The target is a DUF2087 domain-containing protein from Rothia, possibly a single domain of it.

Target sequence: MMDNVQNILPVIAALANGESREMYAKVIVQDVPKTPNYRDRKLLARLEAVRLIEKSEDGLWQVTEVFSDYLSLLKSAKNQVTDDVERFLVKGRVHTWPSRAQDKNALLRWILQKSIPASEQFSEREVNERIRRYTDDPALVRRYGVDHGILERDPATQIYRRI

Starting antibody Fv, numbered sequentially along each chain: VH: QVQLQQSGPELVRPGASVKMSCKASGYTHTNLAIHWVKQRPGQALEWIGMIAASYDLFTLNQKFRGKATLNVDKSSNTAYMQLSSLTSEDSAVYYCARLLQGALYWGQGTTLTVSS VL: DIQMTQSPASLSASVGETVTITCRASENIKDQLTWYQQKQGKSPQLLVYNADQLEEGVPSRFSGSGSGTQFSLKINSLQPEDFGGYFCQHHYNGRVTFGGGTKLEVK

Modelled complex:
């Protein structure tokens, strides 16, 4: 349940509702009636269902750590994508390009990200030399970057930069 | 059920700062929310502000901005209020209170006397 | 900002009389009004919450009424221990407003 980033959508949807958001604020400031009316119980149930709130041992409502949990999940998902691409490297270099387009595109983008920092400008020679750390065919990666809008090339100066 | 114990009386000079405490006992969850209230002798009650342990959320009465600073220590269930740049107008009883079920439940008060 | 106007500011009455104290809100606050008694030198004590709900242990001679913008606290057949201060309170999303208070004095 908490292993999928898409599971945050119901949390966002609950807080997009003004009445639910107001009830969430009442939980934060401990202003929930001991005997809530039917509407208040419905709002509390919605907030509990998405794990925004929980009952304490004393039966009082309190907020949870749900946002910290989702933040950790997002960080872990980003790291896993990076590690998955590295399975295509032998001693830090591309030996055989993946046949699946998704994997090939991910590897090409990873190489460009590692080779060409944002906010800097490079000559074509410099771009090729940086990419050559990862492949014997730097022109393939460089052309892919230009063709797919990852790199911008100035035709007058032959200067490259990352978009 | 929840008991609020406030720190003892304070006698301070003008221009100084003072920090008073409000400890909650009989409390078994992490959501402490404490209101602070001023009452000068023979005068009406003035709400100073509130602090909730959740998200360190606080709200101050605009009249007390720059005068009062609220803090909470979750581990000891203790709220603190600091008053700065004291004058004789700050001489009052200061209450902490917990909002529960639409009503405030009050501590015993802390008497502050600002005198040269 | 919601303002609470409490009246009268002071009231003289004898033991056995019935008195009424009022609070007026500047906006509709539904039933979100609370009444307190405060004896001299003491913390406030809860009397009535949610406009008309009597707190456990409070004598039945106390009653609250009203909704919207107009609220009343009634004390039937005053006892000697009922003399002191009274005030109303409104709260909303972490903010609190007090009425100006009423001093109930023996005639």

Every structure and outcome here is computed, not measured, with effects judged at the predicted interface.

## Trial 1: heavy-chain 31 and 100

Heavy-chain Asn31Gln/Leu100Ile seems to leave predicted affinity about intact. In CDR-H1, Gln31 keeps asparagine's contacts with target Gln30 and Gln62, and its longer side chain also reaches target Val63, hydrogen-bonding to the backbone. In CDR-H3, Leu100 only grazes target Gln30, whereas Ile100 rests against target Leu60. The added contacts bring no clear gain, so the starting design remains the baseline, the best design so far.

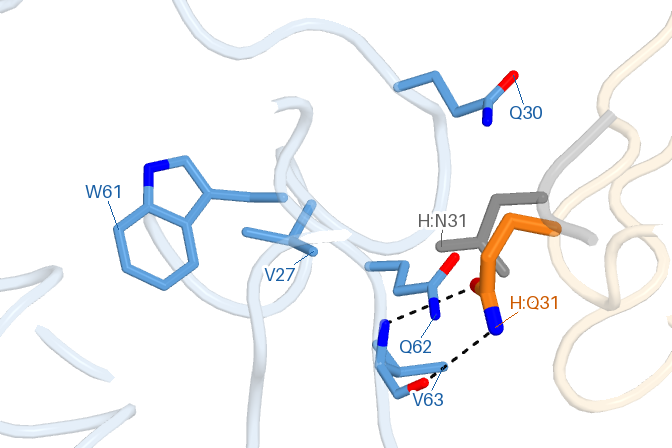
Heavy-chain Asn31Gln near target Gln30, Gln62 and Val63, with the old side chain gray, the new one orange and target residues blue. These views use one predicted model apiece and draw its polar contacts as dashes; the text follows the consensus of the predictions, so the two can differ.

## Trial 2: heavy-chain 33, 54 and 57

Basically, heavy-chain Ala33Ser/Ser54Leu/Leu57Arg pushes predicted binding sharply downward. In the baseline, Ala33 lies against target Val29 and Gln30, Ser54 skims target Ile28 and Val63, and Leu57 leans on Ile28. The variant cannot be placed reliably, so its contacts are unknown. Adding a hydroxyl, bulk and a charge around this largely nonpolar patch may be too disruptive, and the swaps are dropped.

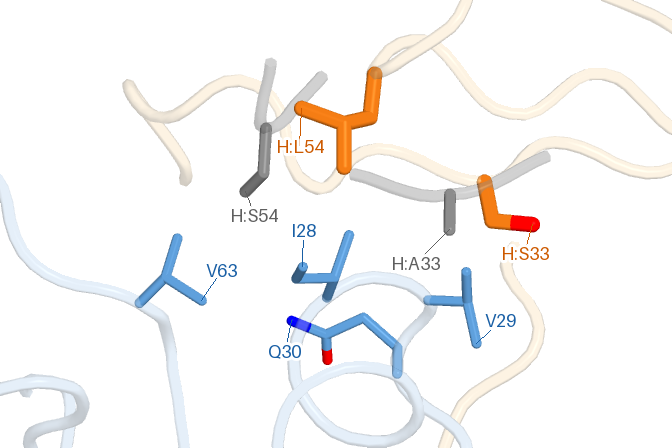
Heavy-chain Ala33Ser/Ser54Leu beside target Ile28, Val29, Gln30 and Val63.

## Trial 3: heavy-chain 31 and 55

If heavy-chain Asn31Tyr/Tyr55Leu is applied, binding is expected to fall steeply. Again, no trustworthy binding mode emerges. Tyrosine may crowd the space Asn31 occupies by target Gln30 and Gln62. Leucine at 55, in CDR-H2, removes both a ring that meets target Ile28 and a hydroxyl that bonds to target Tyr24. Either could be responsible, and the baseline stands.

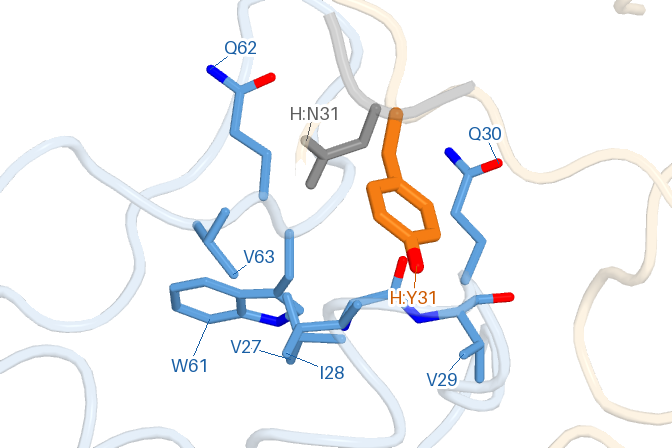
Heavy-chain Asn31Tyr, laid onto the earlier design's pose, near target Gln30, Gln62 and Val63.

## Trial 4: heavy-chain 55, 99 and 100

Heavy-chain Tyr55Phe/Leu99Met/Leu100Ile seems to enhance predicted affinity. Phe55 gives up the hydrogen bond to target Tyr24 but nestles among target Tyr24, Ile28 and Phe67, a hydrophobic setting that should suit a plain aromatic ring. Position 99 shifts its contact from target Asp31 to Gln30, and Ile100 again finds target Leu60.

Nearby, heavy-chain Gln101 and Gly102 gain backbone-to-backbone hydrogen bonds with target Gln30, which may anchor CDR-H3. No swap can take sole credit, and all three enter the baseline.

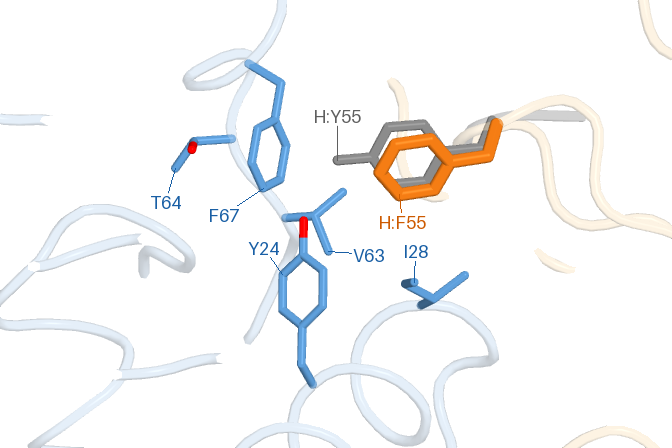
Heavy-chain Tyr55Phe among target Tyr24, Ile28 and Phe67.

## Trial 5: heavy-chain 54 and light-chain 92

Basically, heavy-chain Ser54Asp/light-chain Tyr92Phe pushes computed binding downward. Asp54 presses against target Val63, which serine only skims, and a carboxylate beside a nonpolar group may shed water without compensation. In CDR-L3, Phe92 is as loosely engaged with target Glu22 and Asp31 as the tyrosine it replaces. Heavy-chain His29 and Thr30 gain contacts, but these do not rescue the variant, and it is set aside.

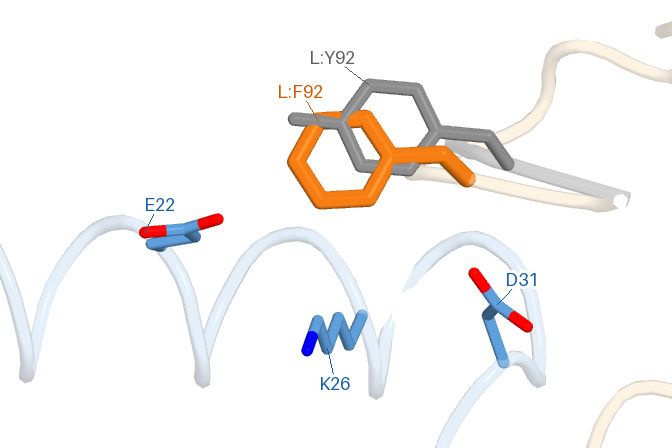
Light-chain Tyr92Phe near target Glu22, Lys26 and Asp31.

## Trial 6: heavy-chain 54

If heavy-chain Ser54Ala is applied, binding is predicted to go up. Serine's glancing contact becomes real packing between alanine and target Ile28, and heavy-chain Asn31 gains contact with target Val63. Because this swap comes alone, the credit is its own. A methyl group probably fits this nonpolar spot without the cost of burying a hydroxyl. Ala54 joins the baseline.

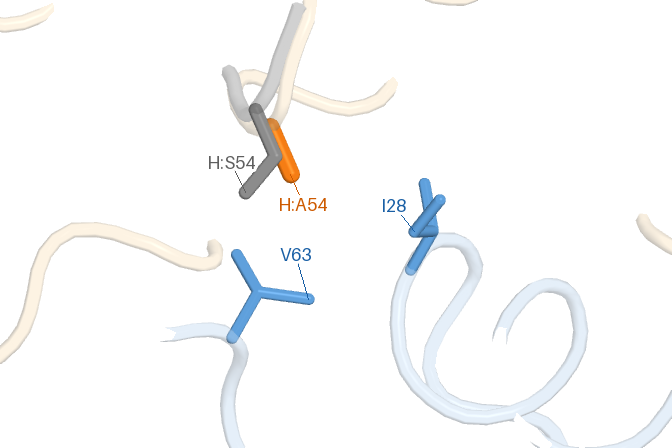
Heavy-chain Ser54Ala beside target Ile28 and Val63.

## Trial 7: heavy-chain 33 and 54

Heavy-chain Ala33Met/Ala54Glu seems to diminish predicted affinity greatly. Both alanines sit directly against the target, Ala33 at Val29 and Gln30 and Ala54 at Ile28. The variant has no dependable pose to inspect, but longer side chains plausibly lack room, and glutamate also brings charge to a hydrophobic surface. The baseline keeps both alanines.

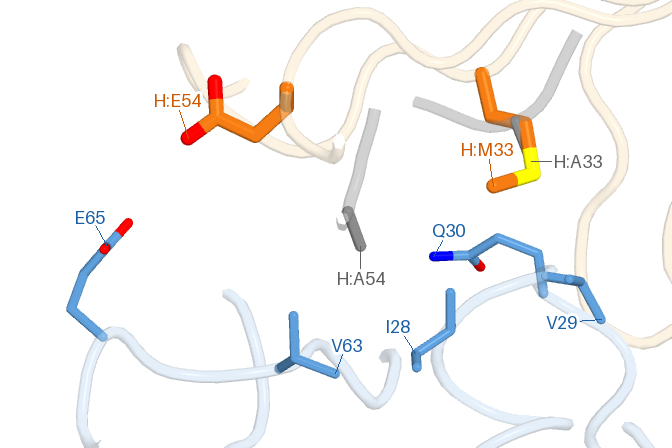
Heavy-chain Ala33Met/Ala54Glu near target Ile28, Val29, Gln30 and Val63.

## Trial 8: heavy-chain 99 and light-chain 92

Basically, heavy-chain Met99Trp/light-chain Tyr92His pushes modelled binding far downward. Where methionine simply lies against target Gln30, tryptophan hydrogen-bonds to that residue's backbone and to target Asp31. However, heavy-chain Gln101 and Gly102 lose their backbone bonds to Gln30, perhaps because the large ring displaces the loop. His92 also lacks the bond that Tyr92 makes to target Glu22 in this baseline. New hydrogen bonds can come at the expense of existing ones, and neither swap is kept.

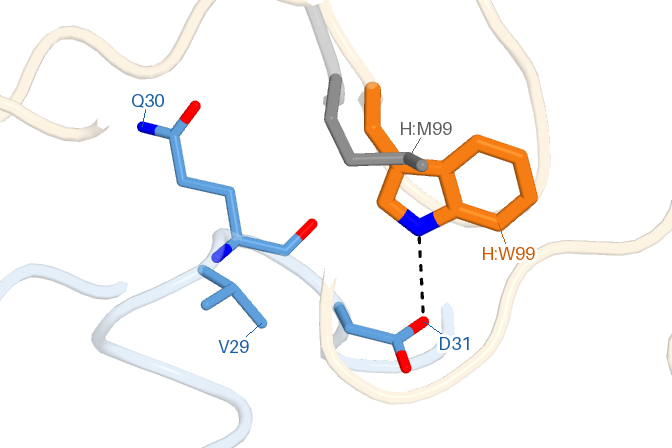
Heavy-chain Met99Trp beside target Val29, Gln30 and Asp31.

## Trial 9: heavy-chain 31 and light-chain 92

If heavy-chain Asn31Ile/light-chain Tyr92Trp is applied, binding is expected to drop heavily. Ile31 still touches target Val63 but, having no amide, loses the hydrogen bond to its backbone; contact with target Gln62 goes too. Trp92 forfeits the bond to target Glu22 and finds no lasting partner. The CDR-H3 backbone bonds to target Gln30 vanish again, suggesting that they are sensitive to changes elsewhere. The baseline holds.

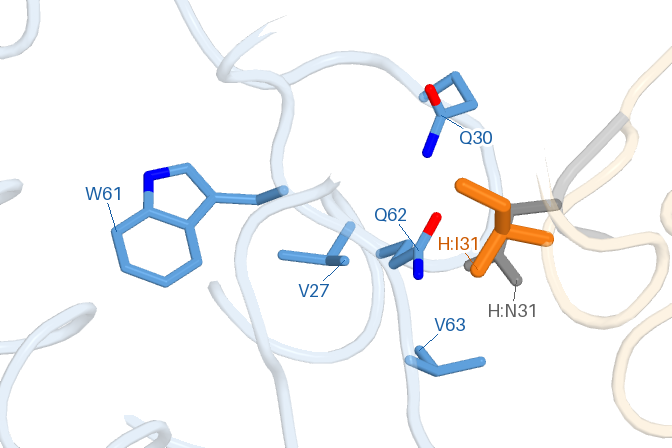
Heavy-chain Asn31Ile near target Gln30, Gln62 and Val63.

## Trial 10: heavy-chain 31 and 99

Heavy-chain Asn31Glu/Met99Asn seems to weaken predicted affinity severely. No convincing complex is modelled, so any explanation is tentative. Unlike asparagine, a charged glutamate side chain cannot donate a hydrogen bond to the backbone of target Val63. The short, polar Asn99 may also fail to cover target Gln30 as methionine does. Both swaps are discarded.

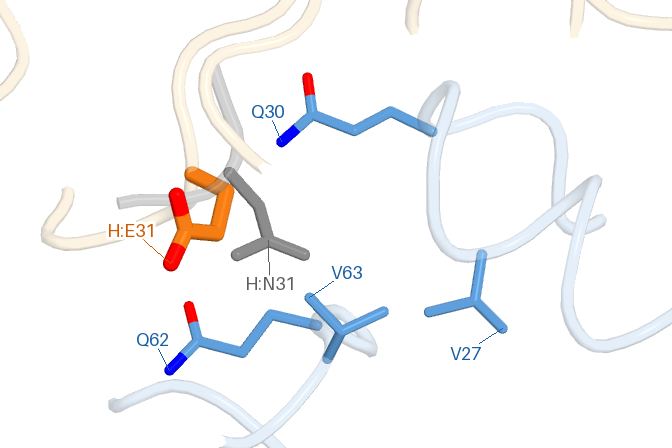
Heavy-chain Asn31Glu near target Gln30, Gln62 and Val63.

## Trial 11: heavy-chain 57 and light-chain 92

Basically, heavy-chain Leu57Pro/light-chain Tyr92Trp pushes predicted binding downward. Proline loses leucine's contact with target Ile28 and may constrain CDR-H2, while Trp92 again gives up target Glu22. The same tryptophan accompanies a larger loss in trial 9, which hints that Asn31Ile costs more than Leu57Pro. The baseline is unchanged.

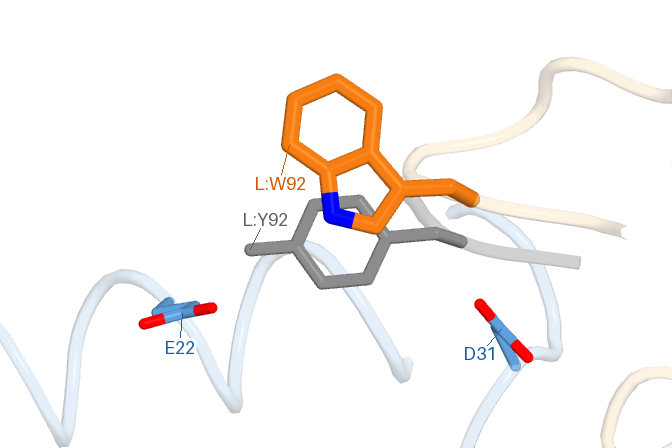
Light-chain Tyr92Trp near target Glu22 and Asp31.

## Trial 12: heavy-chain 29 and 30

If heavy-chain His29Ser/Thr30Arg is applied, binding is predicted to rise. Ser29 surrenders histidine's contacts with target Ser56 and Gln62. But where Thr30 hardly reaches Gln62, Arg30 lies along it, forms a salt bridge with target Glu54 and hydrogen-bonds to the backbone of target Val63. Heavy-chain Asn31 trades its packing against Gln62 and Val63 for a bond to Ser56.

Arginine's reach and charge look well matched to these target strands, although the smaller serine may help by making room. Both swaps pass into the baseline.

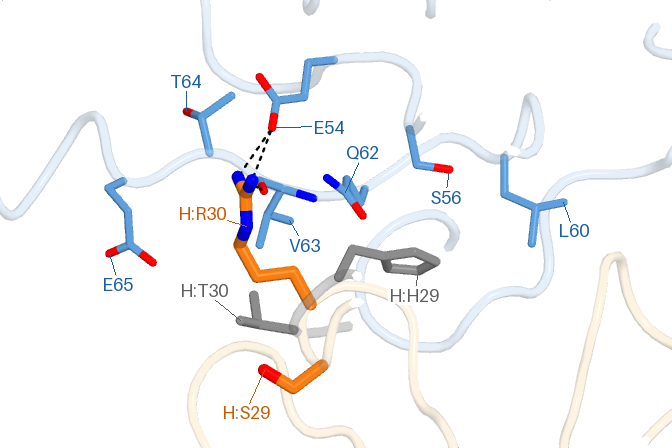
Heavy-chain His29Ser/Thr30Arg near target Glu54, Ser56, Gln62 and Val63.

## Trial 13: heavy-chain 30, 52 and 55

Heavy-chain Arg30Ser/Ala52Gly/Phe55Trp seems to diminish computed affinity substantially. Ser30 retains none of arginine's contacts, including the salt bridge to target Glu54. Gly52 lacks the methyl that touches target Ile28, and heavy-chain Ala54 loses Ile28 as well. Trp55 still sits in the hydrophobic patch and even hydrogen-bonds to target Tyr24, so the two shortened side chains are the likelier causes. Nothing is carried forward.

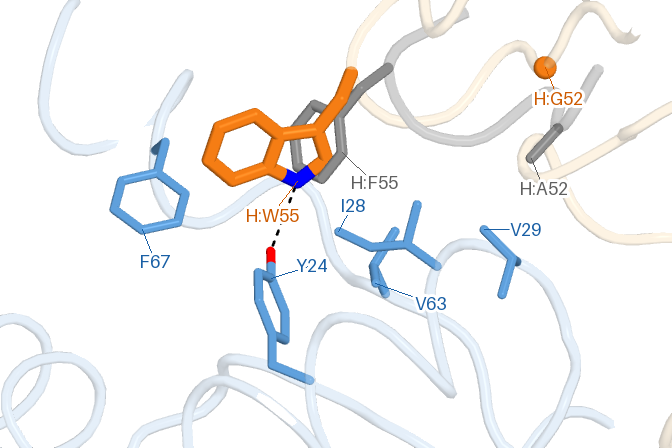
Heavy-chain Ala52Gly/Phe55Trp beside target Tyr24, Ile28 and Phe67.

## Trial 14: heavy-chain 57 and light-chain 31

Basically, heavy-chain Leu57Phe/light-chain Asp31Lys pushes predicted binding upward. Leucine meets only target Ile28, while the broader phenylalanine ring covers Val29 too. Heavy-chain Arg30 and Ala54 gain packing against target Val63, and heavy-chain Asn31 adds a bond to target Asp58, although light-chain Asn93 loses one to target Asp31.

Neither residue at light-chain 31, in CDR-L1, holds a contact with the target. The ring is therefore the more visible explanation, though a longer-range effect of the charge reversal remains possible. Both swaps enter the baseline.

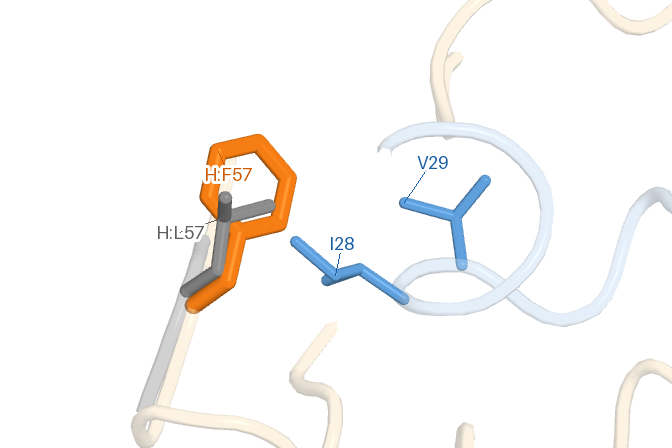
Heavy-chain Leu57Phe beside target Ile28 and Val29.

## Trial 15: heavy-chain 31 and 53, light-chain 94

If heavy-chain Asn31Gln/Ala53Ser/light-chain Gly94Ala is applied, binding is expected to go far down. Gln31 returns to its trial 1 partners, but now this sacrifices asparagine's bonds to target Ser56 and Asp58. Position 53 stays out of contact. Ala94 presses on target Val29, which glycine only brushes, while heavy-chain Phe57 loses target Ile28 and heavy-chain Arg30 and Ala54 lose packing against target Val63.

A swap tolerated earlier may be costly once its surroundings change, though the other two could share the blame. The baseline stays.

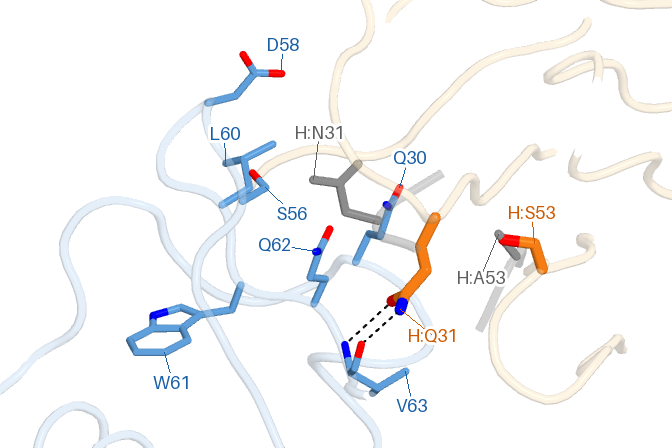
Heavy-chain Asn31Gln/Ala53Ser near target Ser56, Asp58, Gln62 and Val63.

## The resulting design

The best design is the baseline from trial 14, with a confidently modelled interface and far better predicted binding than the start. It carries heavy-chain His29Ser/Thr30Arg/Ser54Ala/Tyr55Phe/Leu57Phe/Leu99Met/Leu100Ile and light-chain Asp31Lys.

Final sequence: VH: QVQLQQSGPELVRPGASVKMSCKASGYTSRNLAIHWVKQRPGQALEWIGMIAAAFDFFTLNQKFRGKATLNVDKSSNTAYMQLSSLTSEDSAVYYCARMIQGALYWGQGTTLTVSS VL: DIQMTQSPASLSASVGETVTITCRASENIKKQLTWYQQKQGKSPQLLVYNADQLEEGVPSRFSGSGSGTQFSLKINSLQPEDFGGYFCQHHYNGRVTFGGGTKLEVK

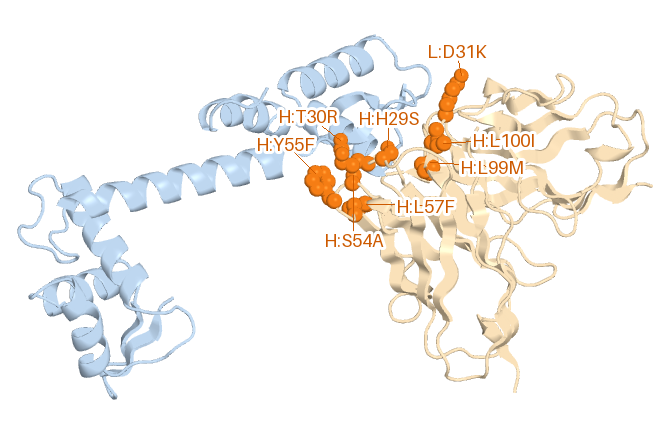
The whole final complex, with the target pale blue, the binder pale orange and side chains that differ from the start as orange spheres.

## What this target wants

The predictions favor nonpolar cover from the heavy chain over target Tyr24, Ile28, Val29, Val63 and Phe67: phenylalanines at 55 and 57, with small alanines at 33, 52 and 54. Only Ala54 is shown to help in isolation.

Along the target's strands and adjoining loops, they favor polar heavy-chain partners. Arg30 forms salt bridges with target Glu54 and Glu65 in the final model, Ser29 now bonds to target Gln62, and the short amide of Asn31 bonds to target Ser56 and Asp58. In CDR-H3, they favor Met99 against target Gln30 and Ile100 against target Leu60, with the backbone of 101 and 102 bonded to Gln30. The light chain plays a smaller part, including a bond from its His91 to target Asp31.

The predictions argue against bulk or charge at heavy-chain 33 and 54, shortening Arg30, replacing Asn31 or light-chain Tyr92, and disturbing the CDR-H3 backbone bonds. These warnings come from combined swaps, so each is provisional.